The binder covered a patch of bacterial holo-[acyl-carrier-protein] synthase where basic side chains bordered a hydrophobic surface, formed mostly by helices, with a glycine-rich loop alongside. The starting design was a helical minibinder of 63 residues. Nothing was measured at the bench: all structures and effects on binding were computed predictions.

Target sequence: MAIHCGIDIIEVDRIRKAIEKRGNSFKNKVFTENEISYCESKNASRYQSFAARFAAKEAASKALGTGFGGKISLKDIEIVNDSSNKPHLVLKGNAKELYDGMNAKSISVSLSHCKEYAIAQVIIETEER

Starting binder: MTFEERIERVARMMVEINNGSLESYLKEVYEALKGLSPEEQEEQLEIQEEDVDFLYEELILRR

In silico complex, binder last:
Amino acid sequence: MAIHCGIDIIEVDRIRKAIEKRGNSFKNKVFTENEISYCESKNASRYQSFAARFAAKEAASKALGTGFGGKISLKDIEIVNDSSNKPHLVLKGNAKELYDGMNAKSISVSLSHCKEYAIAQVIIETEER
Amino acid sequence: MTFEERIERVARMMVEINNGSLESYLKEVYEALKGLSPEEQEEQLEIQEEDVDFLYEELILRR
């Protein structure tokens, strides 16, 4: 058994400023329509929700072992909340292909934030081969 | 840099950041500018440049 971990932390204010200054242009480059809809529904904590998902995409790219930079797309990594409001990762495209190639048993995400920071951790469990 | 060179830079940075083809990103930038006045096109291109500069810094340089 092997554990592949990625973690990322980001200042909420950096994401807030990007969205406020550049609006839909920034959001549409980074987030899926489902993610935008969810985060916008959060009103007072919407920027924390956006920031946590940005951190989650980074954390997932690290857990996959590649990071960004020509291998995967930001939208290949989607955070979806279930009916209990628990976040899950949905992997698509090249991110899905990398995940499948690891013979992974599971992928898990945890999100947290405070006023100033958002953090995400991704854990991938694989069988050693 | 010319206006066209700035468009190409944005598209090339998106290829580096977000995987995909230069042609597809060029098309996306030109579509974002289509139908806009020259002043609106300048404003939109500046927004596009800021987006990719931010993403490159956060996703490529800081890692």

The binder's third helix lay across target Phe26, Phe54 and Leu74, pairing its acidic residues with target Arg14, Lys21, Arg22 and Lys29. The end of its first helix and the following loop met the target from Gly70 to Leu74. Each candidate was made from the template, the best design up to that point.

## Candidate 1

Phe54Arg and Leu59Phe changed the binder's third helix. Phe54 had rested against target Arg14, Ile15, Phe26 and Phe54, and Leu59 against target Phe54, Glu58, Phe68 and Leu74. For this binder, the pair was predicted to hinder binding severely. No reliable placement emerged. A positive charge near target Arg14 or crowding at binder position 59 could have been responsible.

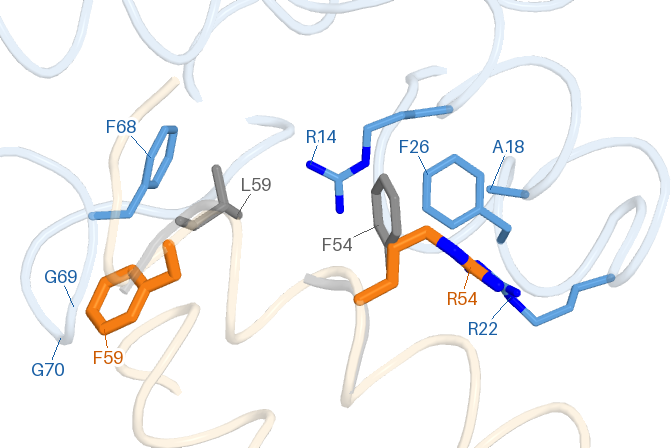
Phe54Arg and Leu59Phe overlaid on the template's pose, with old side chains gray, new ones orange and target residues, including Arg14, Phe26 and Phe68, blue. These views use one predicted model apiece and draw its polar contacts as dashes; the text counts only contacts that most of the models share.

## Candidate 2

Glu50Ile replaced a binder glutamate that formed a salt bridge with target Lys21 and leaned on Arg22. Under this variant, the modelled interaction was strongly disfavoured. The binder's position became uncertain, perhaps because isoleucine offered those basic residues no countercharge.

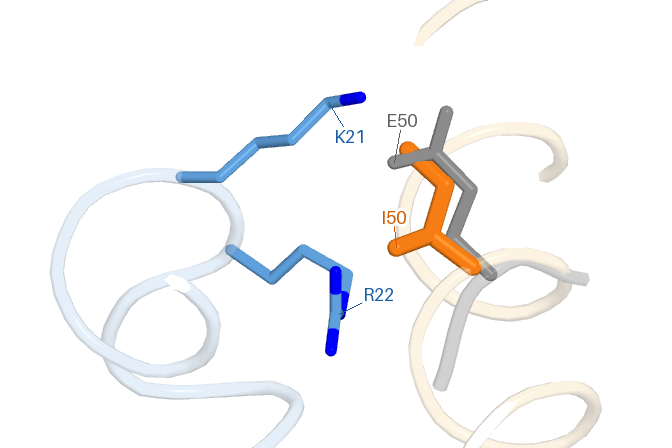
Glu50Ile overlaid on the template's pose beside target Lys21 and Arg22.

## Candidate 3

Asn18Met altered the binder's loop, where asparagine touched target Ser73 and hydrogen-bonded to the backbone of Leu74. The mutation greatly weakened predicted binding. No dependable complex resulted, plausibly because a methionine side chain cannot reproduce the amide's hydrogen bonding.

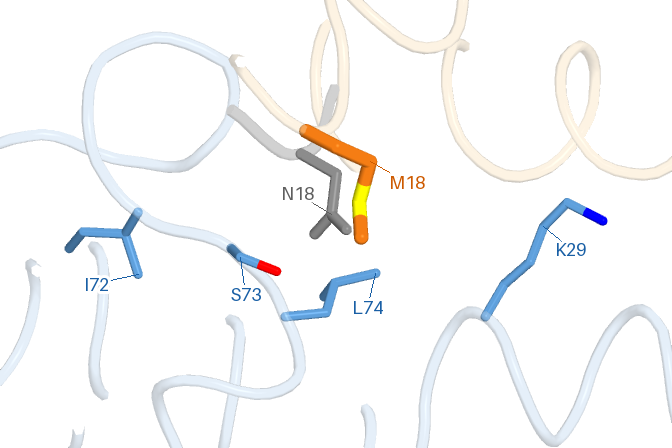
Asn18Met with target Lys29, Ile72, Ser73 and Leu74.

## Candidate 4

Met14Arg replaced a residue of the binder's first helix that lay against target Lys29. Computed target engagement fell far below the template's. The arginine kept that contact but brought two positive charges together, a likely penalty. The binder gained hydrogen bonds to the target loop, while losing contacts from Asn19, Ile47 and Gln48.

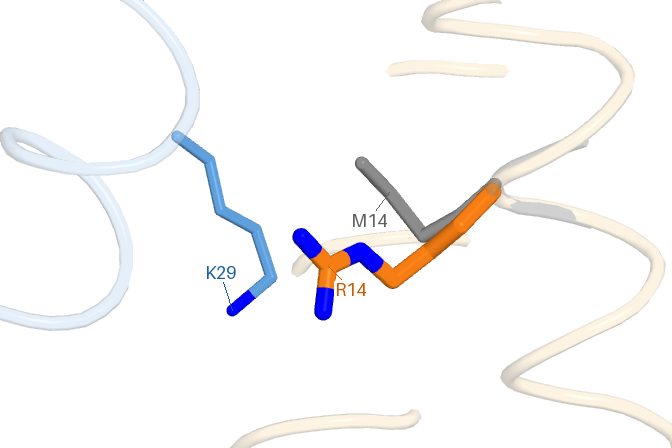
Met14Arg beside target Lys29.

## Candidate 5

Val15Leu came with Phe54Tyr. Binder Val15 had only grazed target Gly70, whereas Phe54 sat among target Arg14, Ile15, Phe26 and Phe54. Together the mutations were expected to hinder binding badly. The binder could not be placed with confidence. A hydroxyl may have suited the largely nonpolar site poorly, although the bulkier leucine could also have contributed.

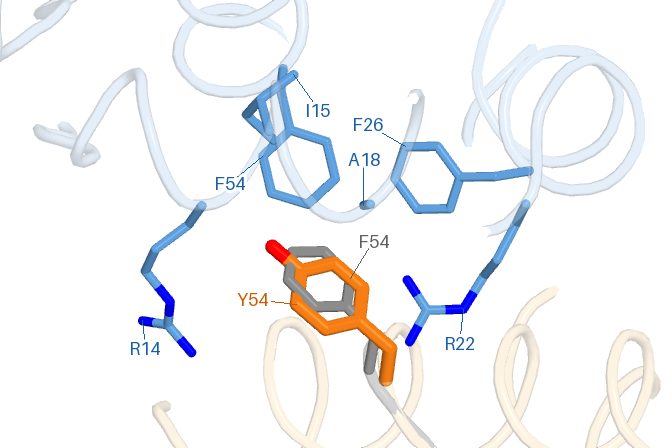
Phe54Tyr among target Arg14, Ile15, Phe26 and Phe54.

## Candidate 6

Phe54Leu shrank the same binder aromatic, and Glu58His removed an acid that touched target Phe54 and formed a salt bridge with Arg14. Interaction was predicted to be heavily disfavoured. Leucine reached only target Phe26, while histidine hydrogen-bonded to target Asp8 and touched Ile10 and Phe54. The new contacts apparently did not make up for the lost ring and charge pairs, which included binder Arg63 with target Asp8.

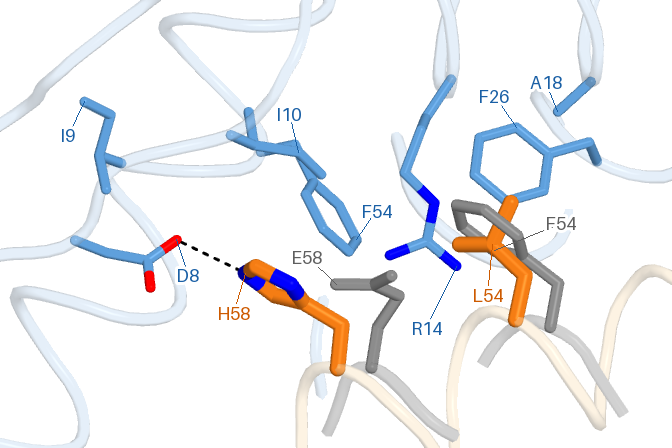
Phe54Leu and Glu58His with target Asp8, Ile10, Arg14, Phe26 and Phe54.

## Candidate 7

Leu59Val shortened the binder side chain nestled against target Phe54, Glu58, Phe68 and Leu74. This weakened modelled binding. Valine merely brushed target Glu58 and Leu74, suggesting that it was too short to reach the aromatic rings.

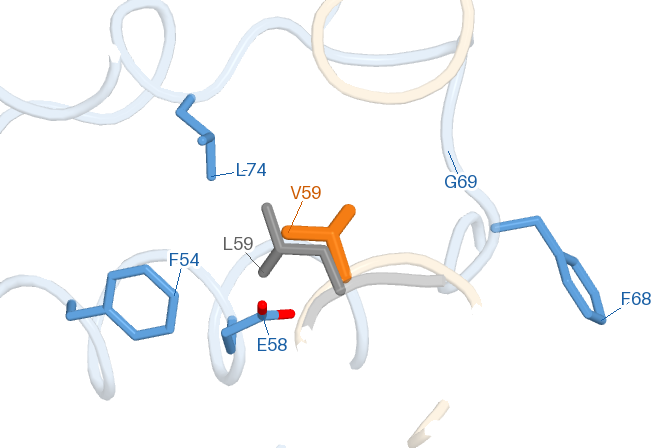
Leu59Val with target Phe54, Glu58, Phe68 and Leu74.

## Candidate 8

Glu16Lys reversed a charge in the binder's first helix, at a residue whose backbone hydrogen-bonded to that of target Gly70. Predicted engagement improved, and this candidate became the template. The backbone bond persisted, and binder Arg63 stopped resting on target Lys62. The contacts gave no clear explanation for the gain.

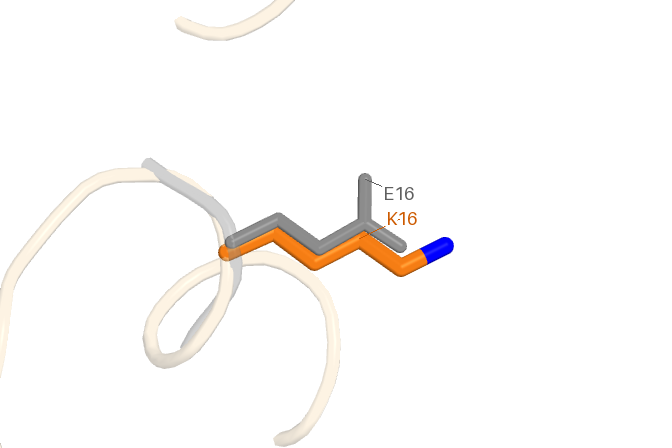
Glu16Lys, with no target residue near enough to be drawn.

## Candidate 9

Asn19Gly was paired with Gln48Tyr. Binder Asn19 had lain along target Gly70, Lys71 and Ile72, with a backbone hydrogen bond to Ser73, and binder Gln48 had hydrogen-bonded to target Ser25 and Lys29. The pair was computed to hinder binding. Glycine only skimmed target Gly70, and tyrosine touched Lys29 without a hydrogen bond. Binder Met14 and Leu55 also lost packing. Either mutation might have loosened the fit.

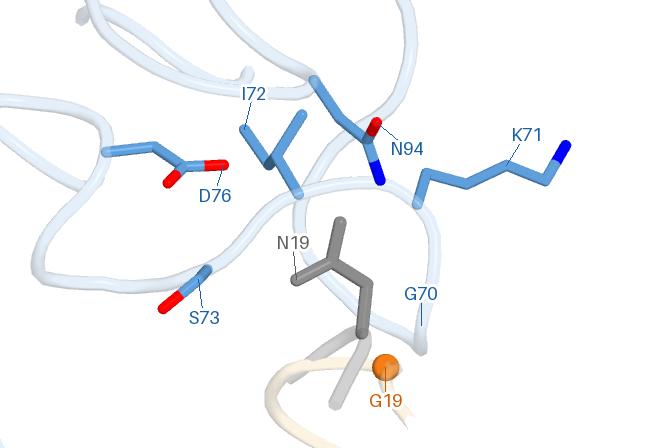
Asn19Gly beside target Gly70, Lys71, Ile72 and Ser73.

## Candidate 10

Tyr30Lys changed a residue of the binder's second helix with no lasting target contact, while Gln48His replaced the partner of target Ser25 and Lys29. Under this variant the predicted interaction was favoured, and both mutations joined Glu16Lys in the template. Histidine gave up target Ser25 but both hydrogen-bonded to Lys29 and rested against it. That may have helped, though an indirect effect of binder Lys30, still without a steady partner, could not be excluded.

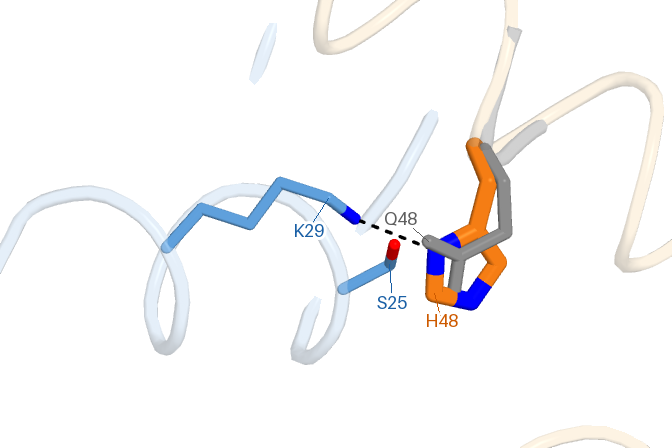
Gln48His with target Ser25 and Lys29.

## Candidate 11

Ile47Lys and Glu57Asp both fell in the binder's third helix. Ile47 had touched target Arg22, and Glu57 had no regular partner on the target. The combination sharply weakened expected binding. No trustworthy arrangement was found, so contacts could not show which mutation was responsible.

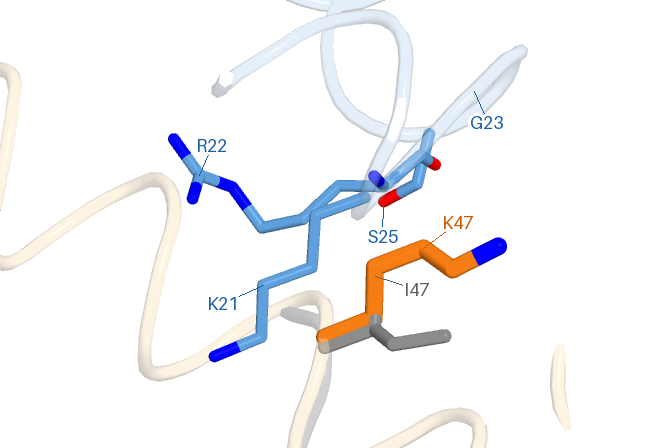
Ile47Lys overlaid on the template's pose near target Lys21, Arg22 and Ser25.

## Candidate 12

Ile47Lys, at the contact with target Arg22, was next combined with Leu26Val, at a binder position with no sustained target contact. Modelled engagement was greatly reduced relative to the template. The placement was again unreliable. Valine might have disturbed the binder's own fold, but it was not tested alone.

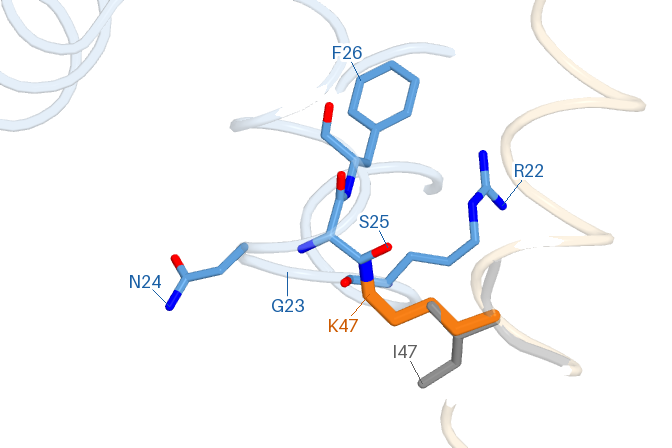
Ile47Lys overlaid on the template's pose near target Arg22, Ser25 and Phe26.

## Candidate 13

Asn18Phe and Asn19Leu made two binder loop residues hydrophobic. Asn18 had hydrogen-bonded to the backbones of target Gly70 and Leu74, while Asn19 had followed the target from Gly70 to Ser73. The pair was predicted to hinder binding severely. No convincing complex formed, consistent with a need for compact polar side chains here.

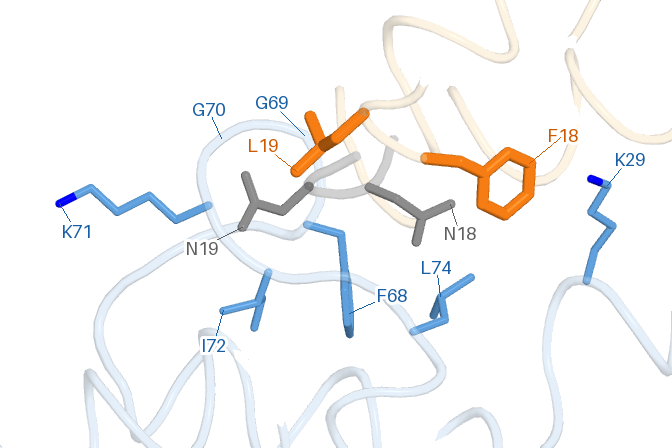
Asn18Phe and Asn19Leu with target Gly70, Lys71, Ile72 and Leu74.

## Candidate 14

Ile17Tyr came with Leu59Ile. Binder Ile17 had shared a backbone hydrogen bond with target Gly69, and Leu59 had touched target Phe54, Glu58, Phe68 and Leu74. The computed interaction was strongly disfavoured. Isoleucine kept leucine's partners, but tyrosine moved its backbone bond to target Leu74 and lay against that residue. Binder Asn18 exchanged its bonds to target Gly70 and Leu74 for one to the Lys29 backbone. This rearranged loop was a plausible cause, although neither mutation was isolated.

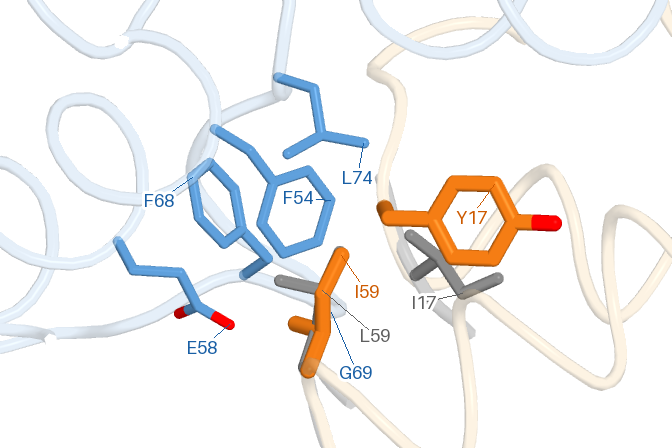
Ile17Tyr and Leu59Ile with target Phe54, Phe68, Gly69 and Leu74.

## Candidate 15

Glu46Arg and Ile47Lys made neighbouring binder residues basic. Glu46 had no persistent target contact, and Ile47 had leaned on target Arg22. The pair strengthened predicted binding and was carried into the template. Lysine still touched target Arg22, and arginine found no steady partner. Binder Glu50 gained a salt bridge to target Arg22, which may have outweighed packing lost by binder Asp51 and Leu55. Since Ile47Lys had also appeared in two much poorer candidates, the accompanying mutation seemed to matter.

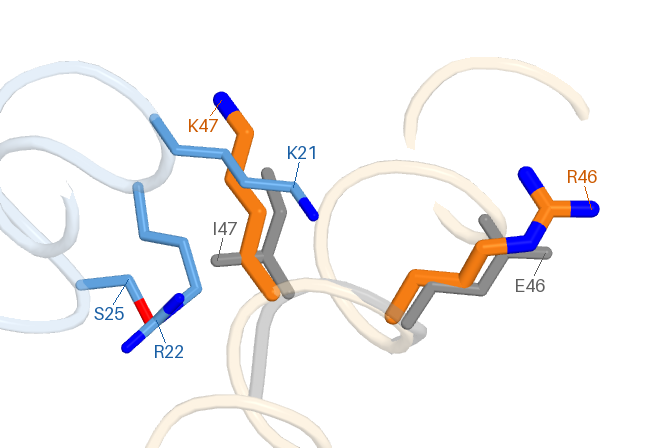
Glu46Arg and Ile47Lys near target Lys21, Arg22 and Ser25.

## Candidate 16

Asn18Met was repeated on the updated template, where the binder's asparagine touched target Ser73 and bonded to the backbones of Gly70 and Leu74. Predicted engagement dropped far below the template's. As before, no reliable placement emerged, suggesting that gains elsewhere could not replace the amide.

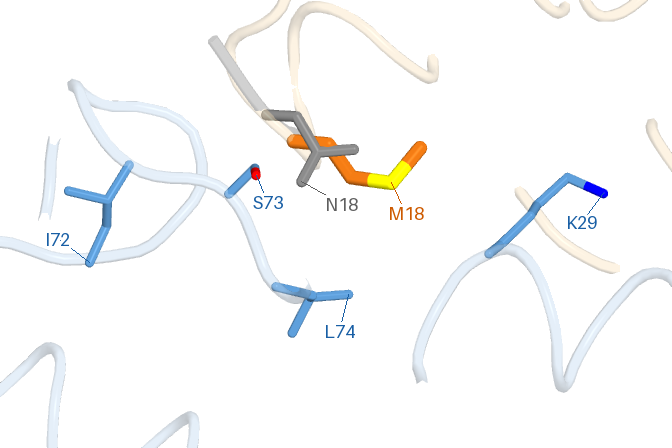
Asn18Met beside target Lys29, Ile72, Ser73 and Leu74.

## The final design

Candidate 15 was the best design overall, with far better predicted binding than the start. It carried Glu16Lys, Tyr30Lys, Glu46Arg, Ile47Lys and Gln48His.

Final binder: MTFEERIERVARMMVKINNGSLESYLKEVKEALKGLSPEEQEEQLRKHEEDVDFLYEELILRR

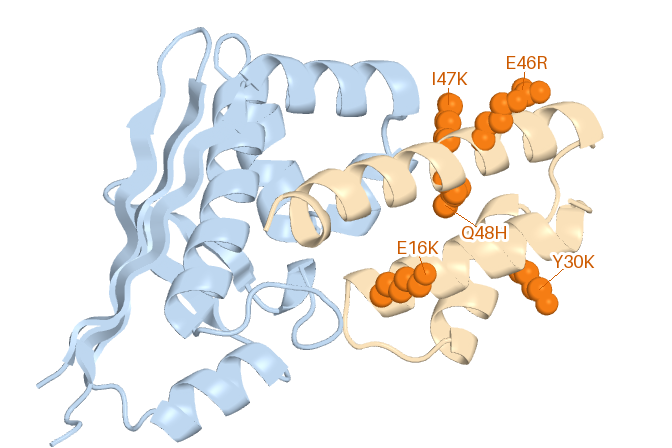
The final complex, with the target pale blue, the binder pale orange and side chains that differ from the start as orange spheres.

## What the predictions favoured

The favoured designs kept binder Phe54, Leu55 and Leu59 on the target's hydrophobic surface, with the acids Glu50, Asp51 and Glu58 facing target Lys21, Arg22, Lys29 and Arg14. Binder Leu55 and Asp51 were never varied, so their roles rested on contacts alone. Beside target Lys29, the predictions favoured an uncharged residue at binder position 14 and, more tentatively, a hydrogen-bonding one at 48. The target's glycine-rich loop was held by the backbone of binder residues 16 to 18 and by the compact amides Asn18 and Asn19.

Single mutations argued against methionine at binder position 18, arginine at 14, a hydrophobic replacement for the acid at 50 and a shorter side chain at 59. Every replacement of binder Phe54 also fared poorly, though always alongside another mutation. The predicted gains came from changes around the edge of the interface or away from it, with the hydrophobic centre, its flanking acids and the loop asparagines left in place.